The site on this target, a bacterial malectin domain-containing protein, posed a mixed chemical problem. An exposed strand edge offered backbone hydrogen bonds, but beside it lay both nonpolar side chains that needed covering and acidic and amide groups that needed water or polar partners.

Target sequence: MPNYLASVAASTAVVGADLFDGQVWARSPMNRALDGVACKGSAAAGDTQIEVYIDEVRVGDFYNNNTGFPNVDDLLPLERLGIPAGAQLRAIVRDAAATNPINVMVALEDV

Starting binder sequence: DNYFKGLPKKARRKMDRVLPRVSKKDQKLFKKILNKDPKKTMISYSENLGYVLVKTKGKIYRFPLKQ

Here is the predicted structure of the unmutated complex.
């Protein structure tokens, strides 16, 4: 099952930005499932917050626990949440710290 | 009470908005998990999916939101 990483540099000015903008995997002609999300940010747990969307439908808020890059053990499972063909996956920055980049990983599965 | 000692103030405010959305029993467990090791605990909040999702050291907790 493939995992995809998106990152944005450390800045409080990135609030409102879509971390998945420009990613080829953000939209697919295939039906997919969102299997998991992991978020890293500052070294202070909860300082970084993203909001994930499938088109206009909000999946939820995800909070960092630490700095660094996510691994598969960091993925919060979403029980194969359906992504319709052609739908746009977005990760909107809701809160950011001036330190440490935001690193988000998603597990996406063709269905 | 400062039951989220390992968190900065803005993170505590975020969790204070989420915490009342779950049962008292689940609030107690949520606080215990997060206070033990906040840096090894992943958290998501989803009103649309209807739960708070917590993962710590490979264990997964789904706390249903109150109506």
């Amino acid at each position: 099952m493939p995992n995809y990483l998106a990152s944005v540099a450390a800045s409080t000015a990135v609030v409102g930005a879509d971390l998945f903008d420009g990613q080829v995997w953000a939209r697919s002609p295939m039906n997919r499932a969102l299997d998991g999300v992991a978020c890293k940010g500052s070294a202070a747990a909860g300082d970084t917050q993203i909001e994930v969307y499938i088109d206009e439908v909000r999946v939820g808020d995800f909070y960092n626990n630490n700095t660094g890059f996510p691994n598969v053990d960091d993925l919060l499972p979403l029980e194969r949440l359906g992504i319709p063909a052609g739908a746009q996956l977005r990760a909107i920055v809701r809160d950011a710290a001036a330190t440490n980049p935001i690193n988000v990983m998603v597990a996406l599965e063709d269905v | 009470d400062n039951y989220f000692k390992g968190l900065p103030k803005k993170a505590r405010r975020k969790m204070d908005r989420v915490l009342p959305r779950v049962s008292k029993k689940d609030q107690k467990l949520f606080k215990k998990i997060l206070n033990k090791d906040p840096k090894k605990t992943m958290i998501s909040y989803s009103e649309n999916l209807g739960y708070v999702l917590v993962k710590t050291k490979g264990k997964i907790y789904r706390f249903p939101l109150k109506q």

The starting binder paired its first strand with the target's edge at Asp61 and Tyr63. Its first helix lay against the target loop around Gly46, and its other strands reached the loop around Leu76. All structures and outcomes here were computed, with each change judged from a predicted interface and never measured. Every variant was built on and compared with the parent, the best design up to that point.

## Variant 1

Lys39Tyr/Met42Leu/Arg62Tyr gave much lower predicted affinity. In the parent, loop residue Lys39 hydrogen-bonded to target Ala43 and Asn65, Met42 on the first strand lay against target Ala38, Cys39, Asn65, Asp74 and Leu76, and Arg62 on the third strand formed a salt bridge with target Glu79. The variant had no reliable docked arrangement, so the damage could not be apportioned.

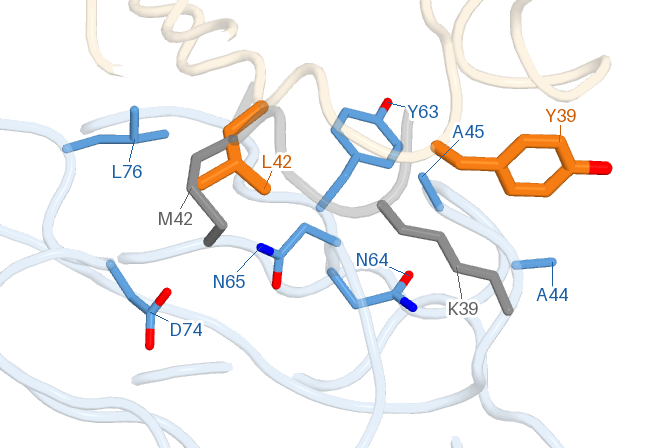
Met42Leu and Lys39Tyr near target Asn65, Asp74 and Leu76, with old side chains gray, new ones orange and target residues blue. These views use one predicted model apiece and draw its polar contacts as dashes; a bond that most other predictions lack is treated as absent in the text.

## Variant 2

Gln27Arg/Ser44His was disfavored by the calculation. On the first strand, histidine kept serine's hydrogen bond to the backbone of target Asp61 and its contact with Phe62, adding Val59, Gly60 and Leu76. Binder position 27, in the second helix, made no lasting contact either way. Binder Lys14 lost its bond to target Gly46, but the contacts did not clearly explain the decline.

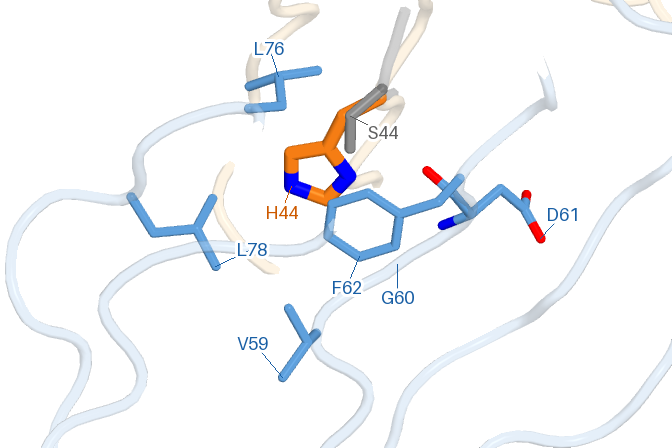
Ser44His beside target Val59, Gly60, Phe62 and Leu76.

## Variant 3

With Lys14Thr/Met42Asn/Arg62Leu, predicted affinity decreased sharply, and no dependable pose emerged. The replacements removed the binder's salt bridges to target Asp95 and Glu79 and put a short amide where methionine had covered nonpolar surface. Any of these could have contributed.

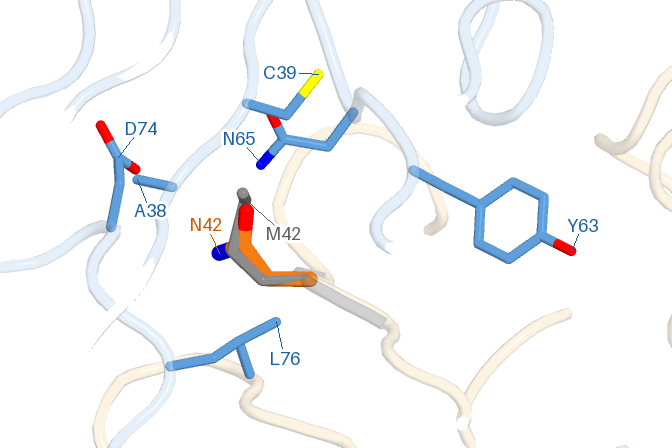
Met42Asn near target Ala38, Cys39 and Leu76.

## Variant 4

Met42Phe/Glu47Phe was far inferior by the score. Phe42 still met target Asn65, Asp74 and Leu76 but lost Ala38 and Cys39, suggesting that a rigid ring could not follow methionine's path. Binder loop position 47 only grazed target Arg58 before and after.

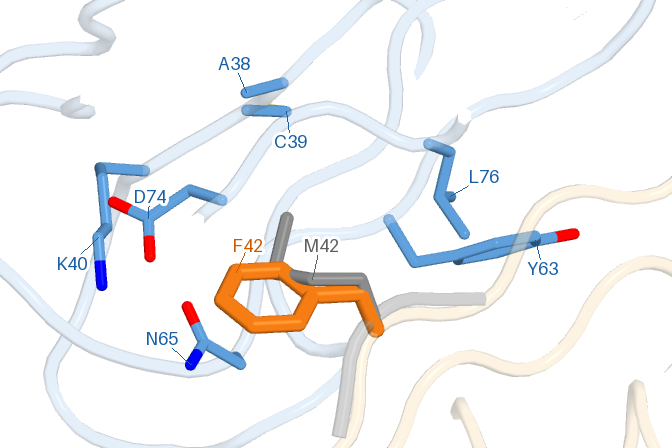
Met42Phe near target Ala38, Cys39, Asn65 and Leu76.

## Variant 5

Leu49Ser alone lowered predicted affinity greatly. This loop leucine had only brushed target Val59, Leu78 and Leu81, and serine made no consistent contact. Binder Arg62 also stopped packing against target Glu79. Leucine may have sheltered the rim of the nonpolar patch or supported its own loop.

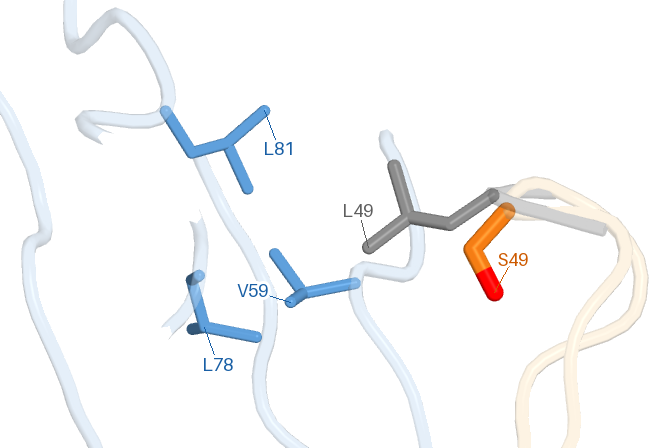
Leu49Ser near target Val59, Leu78 and Leu81.

## Variant 6

The calculation strongly disfavored Met42Ile/Tyr45Phe. Branched Ile42 failed to reach target Ala38 and Cys39. Phe45 kept the strand pairing with target Asp61 and added contact with Tyr63, while binder Lys14 gained a salt bridge to Asp61 but approached the like-charged target Arg58. Neither replacement could be blamed separately.

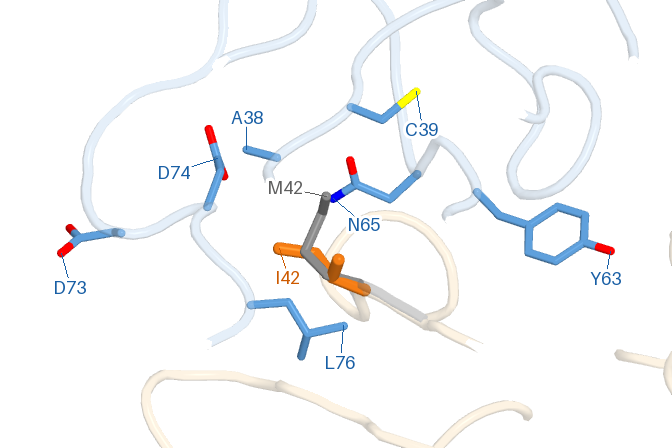
Met42Ile near target Ala38, Cys39 and Leu76.

## Variant 7

Predicted affinity increased with Ile60Tyr, which became the parent. On the third strand, isoleucine had touched only target Pro77. Tyrosine covered both Leu76 and Pro77 and hydrogen-bonded to the Pro77 backbone, so a ring with a polar tip appeared to suit this loop. Binder Glu47 and Asn48 also formed backbone bonds with target Val59, replacing bonds made by the Ser46 and Asn48 side chains.

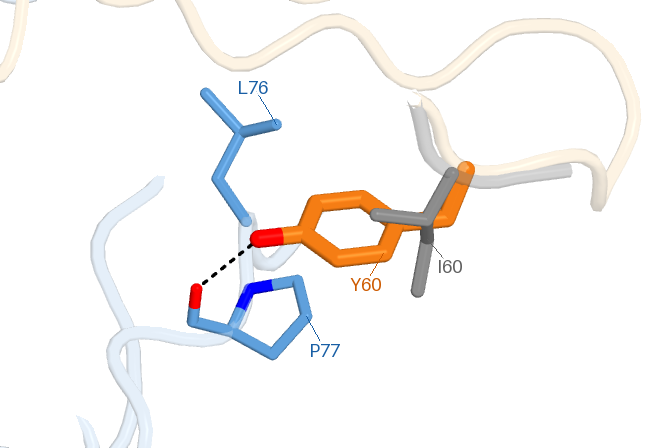
Ile60Tyr beside target Leu76 and Pro77.

## Variant 8

Thr41Tyr/Lys55Trp was heavily disfavored by the calculation and could not be docked with confidence. On the second strand, Lys55 had donated hydrogen bonds to the backbone of target Asp73 and Leu75, a role that a bulky indole probably could not reproduce. Loop residue Thr41 had scarcely met target Asn65, but its replacement could also have mattered.

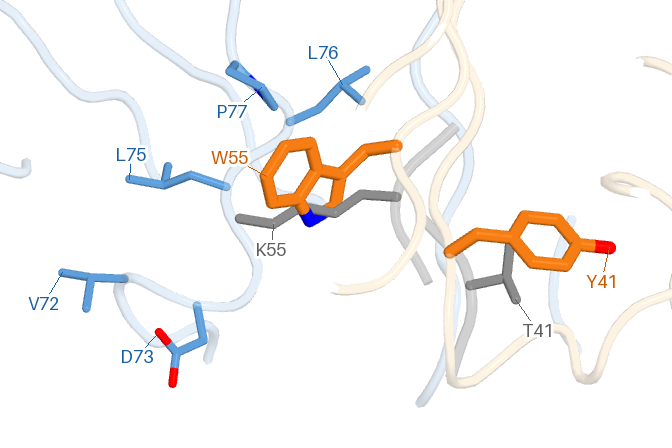
Lys55Trp and Thr41Tyr, with target Asp73, Leu75 and Leu76.

## Variant 9

For Thr41Ala, predicted affinity was much lower. Both residues made only glancing contact with target Asn65, and the bonds around target Val59 reverted to their starting pattern. These changes hardly explained so large a loss. Threonine may have shaped the loop leading into the binder's first strand.

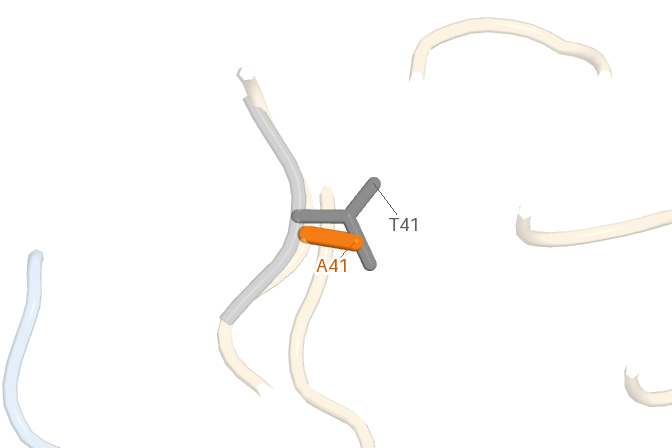
Thr41Ala, with no target residue near enough to draw.

## Variant 10

Lys10Trp/Tyr60Ser/Arg62His proved far inferior by the score. In the first helix, Trp10 traded a salt bridge with target Asp95 for packing on Ala45, Gly46 and Tyr63 and a bond to the Ala45 backbone. Ser60 kept only contact with target Pro77, and His62 reduced the salt bridge with target Glu79 to a hydrogen bond. The new packing apparently could not offset these losses.

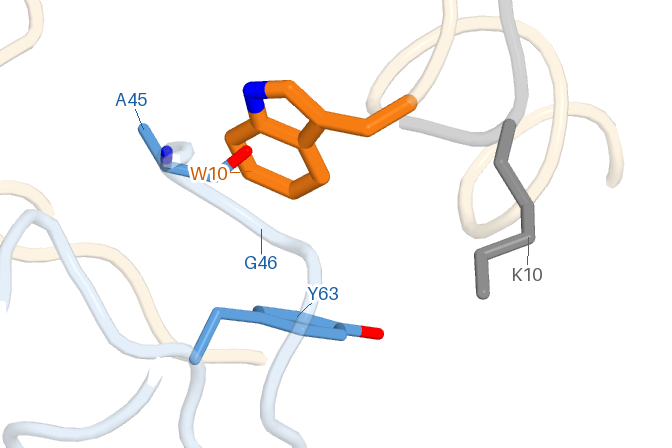
Lys10Trp near target Ala45, Gly46 and Tyr63, with the old binder laid onto the new pose.

## Variant 11

Predicted affinity fell steeply with Met42Trp/Asn48Val. Trp42 touched target Asn65, Asp74 and Leu76, as methionine did in this parent, so its bulk bought nothing new. Loop residue Val48 lost asparagine's backbone bond and packing with target Val59, which may have loosened that end of the pairing.

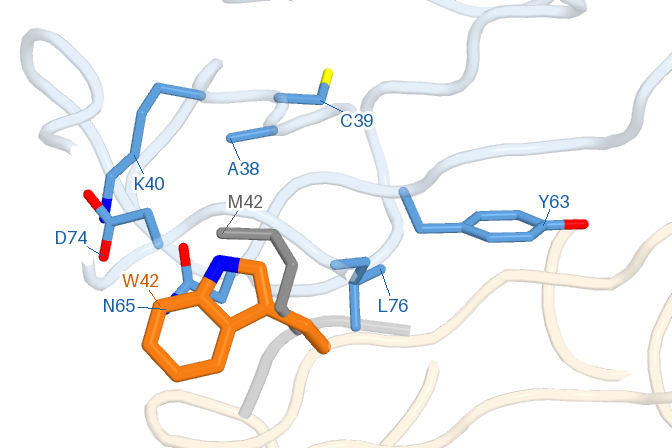
Met42Trp near target Asn65, Asp74 and Leu76.

## Variant 12

Leu7Ile/Ile43Leu/Arg62Met had far lower predicted affinity and no trustworthy pose. Binder Leu7 had rested on target Ala45, while Ile43 had both paired with and packed against target Tyr63. Leucine's weaker strand preference at position 43 and the removal of Arg62's charge opposite target Glu79 were both plausible causes.

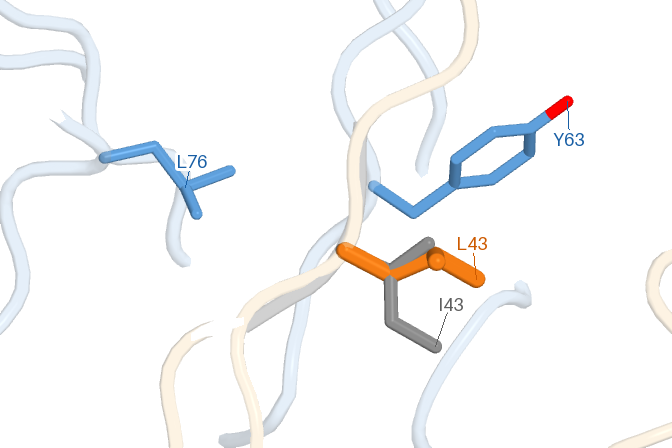
Ile43Leu near target Tyr63 and Leu76.

## Variant 13

Leu7Phe/Pro8Ala/Ser44His was superior by the score and became the parent. In the loop before the first helix, Phe7 kept contact with target Ala45. Ala8 exchanged packing on target Ala44 for Asp47 and made a backbone bond with Ala45, plausibly using the amide hydrogen that proline lacks. His44 kept the bond to target Asp61 and spread from Phe62 onto Val59, Gly60, Leu76 and Leu78. Since Ser44His had also appeared in a disfavored variant, the credit belonged to the combination.

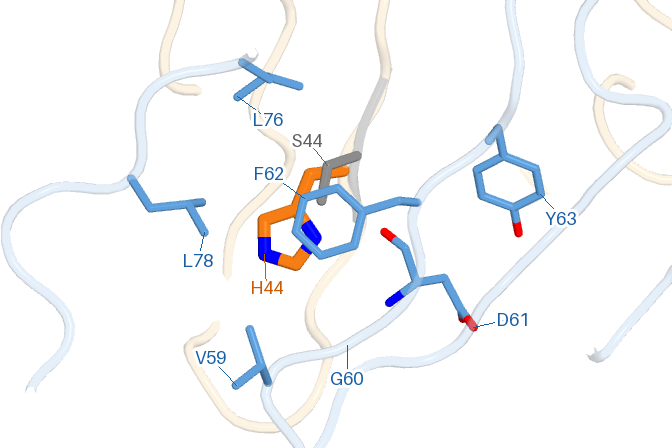
Ser44His among target Val59, Phe62, Leu76 and Leu78.

## Variant 14

Lys39Gln/Met42Glu/Ser46Phe brought a large decrease in predicted affinity. Gln39 kept the bond to target Asn65 but lost that to Ala43. Glu42 gave up methionine's packing, probably because a carboxylate suited neither the nonpolar surface nor nearby target Asp74. At the first strand's end, Phe46 exchanged a hydrogen bond to target Val59 for contact with Gly60, Phe62 and Leu78.

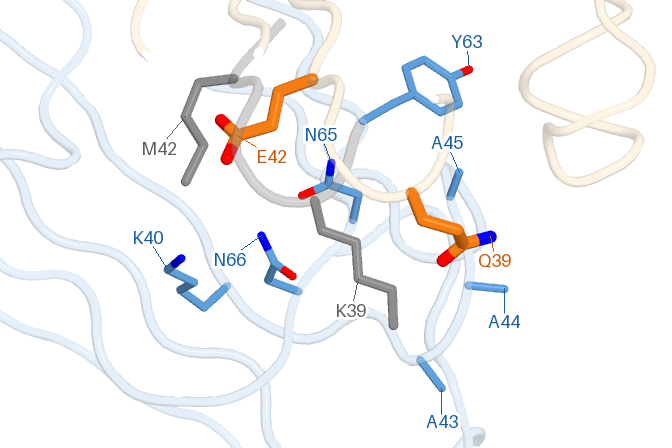
Met42Glu and Lys39Gln near target Ala43, Tyr63, Asn65 and Asn66.

## Variant 15

The calculation favored Lys40Glu/Lys59Arg, and both replacements were carried forward. Loop residue Lys40 had only skimmed target Asn65, whereas Glu40 hydrogen-bonded to target Asn66, whose amide can donate to a carboxylate. Binder Lys39 switched to a backbone bond with Asn66, and Met42 added target Val37 and Phe62. Position 59 on the third strand had no stable contact either way, making Glu40 the likelier cause, though it was never tested alone.

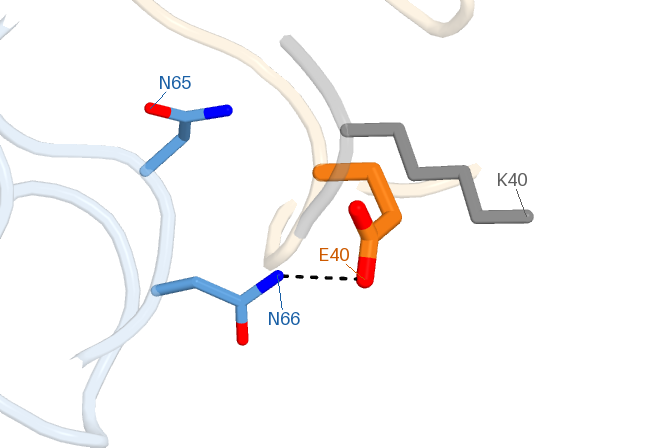
Lys40Glu beside target Asn65 and Asn66.

## Variant 16

Tyr45His/Ser46Thr was much inferior by the score. Both first-strand positions kept their bonds to the target backbone, at Asp61 and Val59 respectively. Farther away, binder Lys39 and Glu40 lost their bonds to target Asn66, and Met42 lost target Val37. The local contacts did not explain that shift.

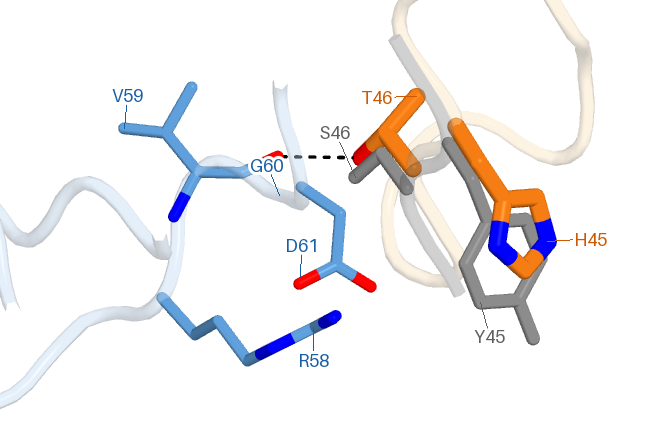
Ser46Thr and Tyr45His along target Arg58 to Asp61.

## Variant 17

With Gly6Ser/Ala8Glu/Ile43Phe, predicted affinity was far lower and the binder's placement became uncertain. Gly6 had lain just at the edge of target Ala45. Glu8 introduced a negative charge where alanine had touched target Asp47, and Phe43 enlarged the side chain against target Tyr63. Repulsion or crowding could have been responsible.

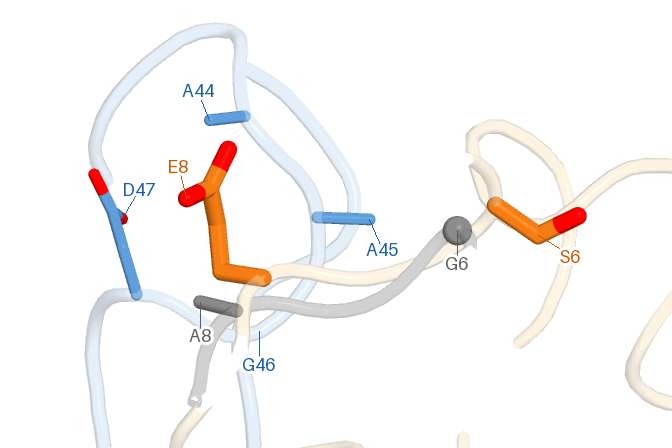
Ala8Glu and Gly6Ser near target Ala45, Gly46 and Asp47.

## Variant 18

Ala11Thr/Lys39Thr/Ile43Tyr was strongly disfavored by the calculation. In the first helix, Thr11 exchanged packing on target Gly46 and Tyr63 for a hydrogen bond to the Gly46 backbone. Thr39 lost the backbone bond with target Asn66, while Tyr43 preserved isoleucine's contacts with target Tyr63. The visible losses thus lay at binder positions 11 and 39, although no cause was isolated.

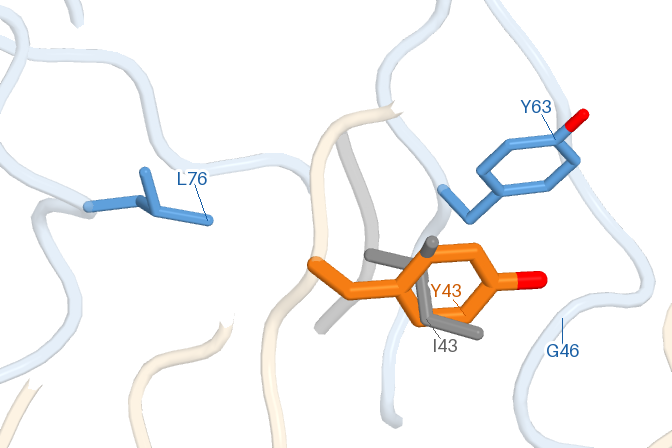
Ile43Tyr near target Gly46, Tyr63 and Leu76.

## Variant 19

Predicted affinity decreased greatly with Thr41Tyr/Met42Phe/Glu47Tyr. Tyr41 stayed marginal to the interface, and Tyr47 gained contact with target Arg58. Phe42 picked up target Asp74 but lost Val37, Ala38, Cys39 and Phe62. The binder's bonds to target Asn66 and Tyr63 also disappeared, suggesting that the added bulk displaced this end of the strand.

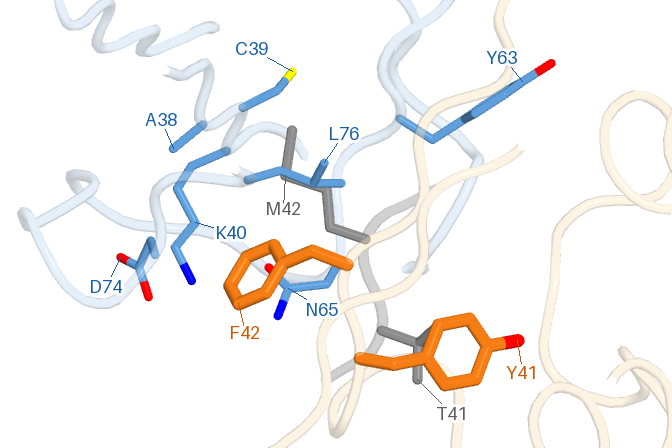
Met42Phe and Thr41Tyr, with target Ala38, Cys39, Tyr63 and Asn65.

## The resulting design

The best design was variant 15, carrying Leu7Phe/Pro8Ala/Lys40Glu/Ser44His/Lys59Arg/Ile60Tyr. Its interface was confidently modelled, and its predicted affinity was much higher than that of the starting binder.

Final binder sequence: DNYFKGFAKKARRKMDRVLPRVSKKDQKLFKKILNKDPKETMIHYSENLGYVLVKTKGRYYRFPLKQ

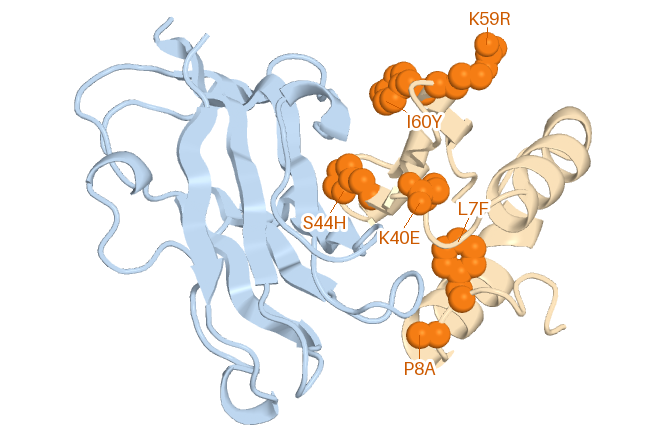
The final complex, with the target pale blue, the binder pale orange and side chains that differ from the start as orange spheres.

## What the target wanted

The predictions favored a binder strand paired with the target's edge through Ile43 and Tyr45, with Ser46 and Asn48 bonding to the target backbone at Val59 and Arg58. Flexible, unbranched Met42 covered the surface around target Ala38, Cys39, Phe62 and Leu76. Every variant that replaced it was strongly disfavored, though each carried other replacements too. Binder His44 combined packing with a hydrogen bond, but was favored only alongside Phe7 and Ala8.

Around that strand, the calculation preferred tyrosine at binder position 60 against target Pro77, and the best design used Lys55 to donate bonds to the backbone of target Asp73 and Leu75. Binder Lys39 and the acceptor Glu40 engaged target Asn66, while small Ala8 and Ala11 sat close to the target's Ala45–Gly46 loop.

The predictions argued most directly against trimming binder Thr41 or Leu49, despite their sparse contacts. With less certainty, they disfavored rings, branching or polar groups at binder position 42, substitutes for Ile43, and removal of Arg62's positive charge, although its salt bridge with target Glu79 did not persist in the final model. Added bulk or added contacts alone did not ensure higher predicted affinity.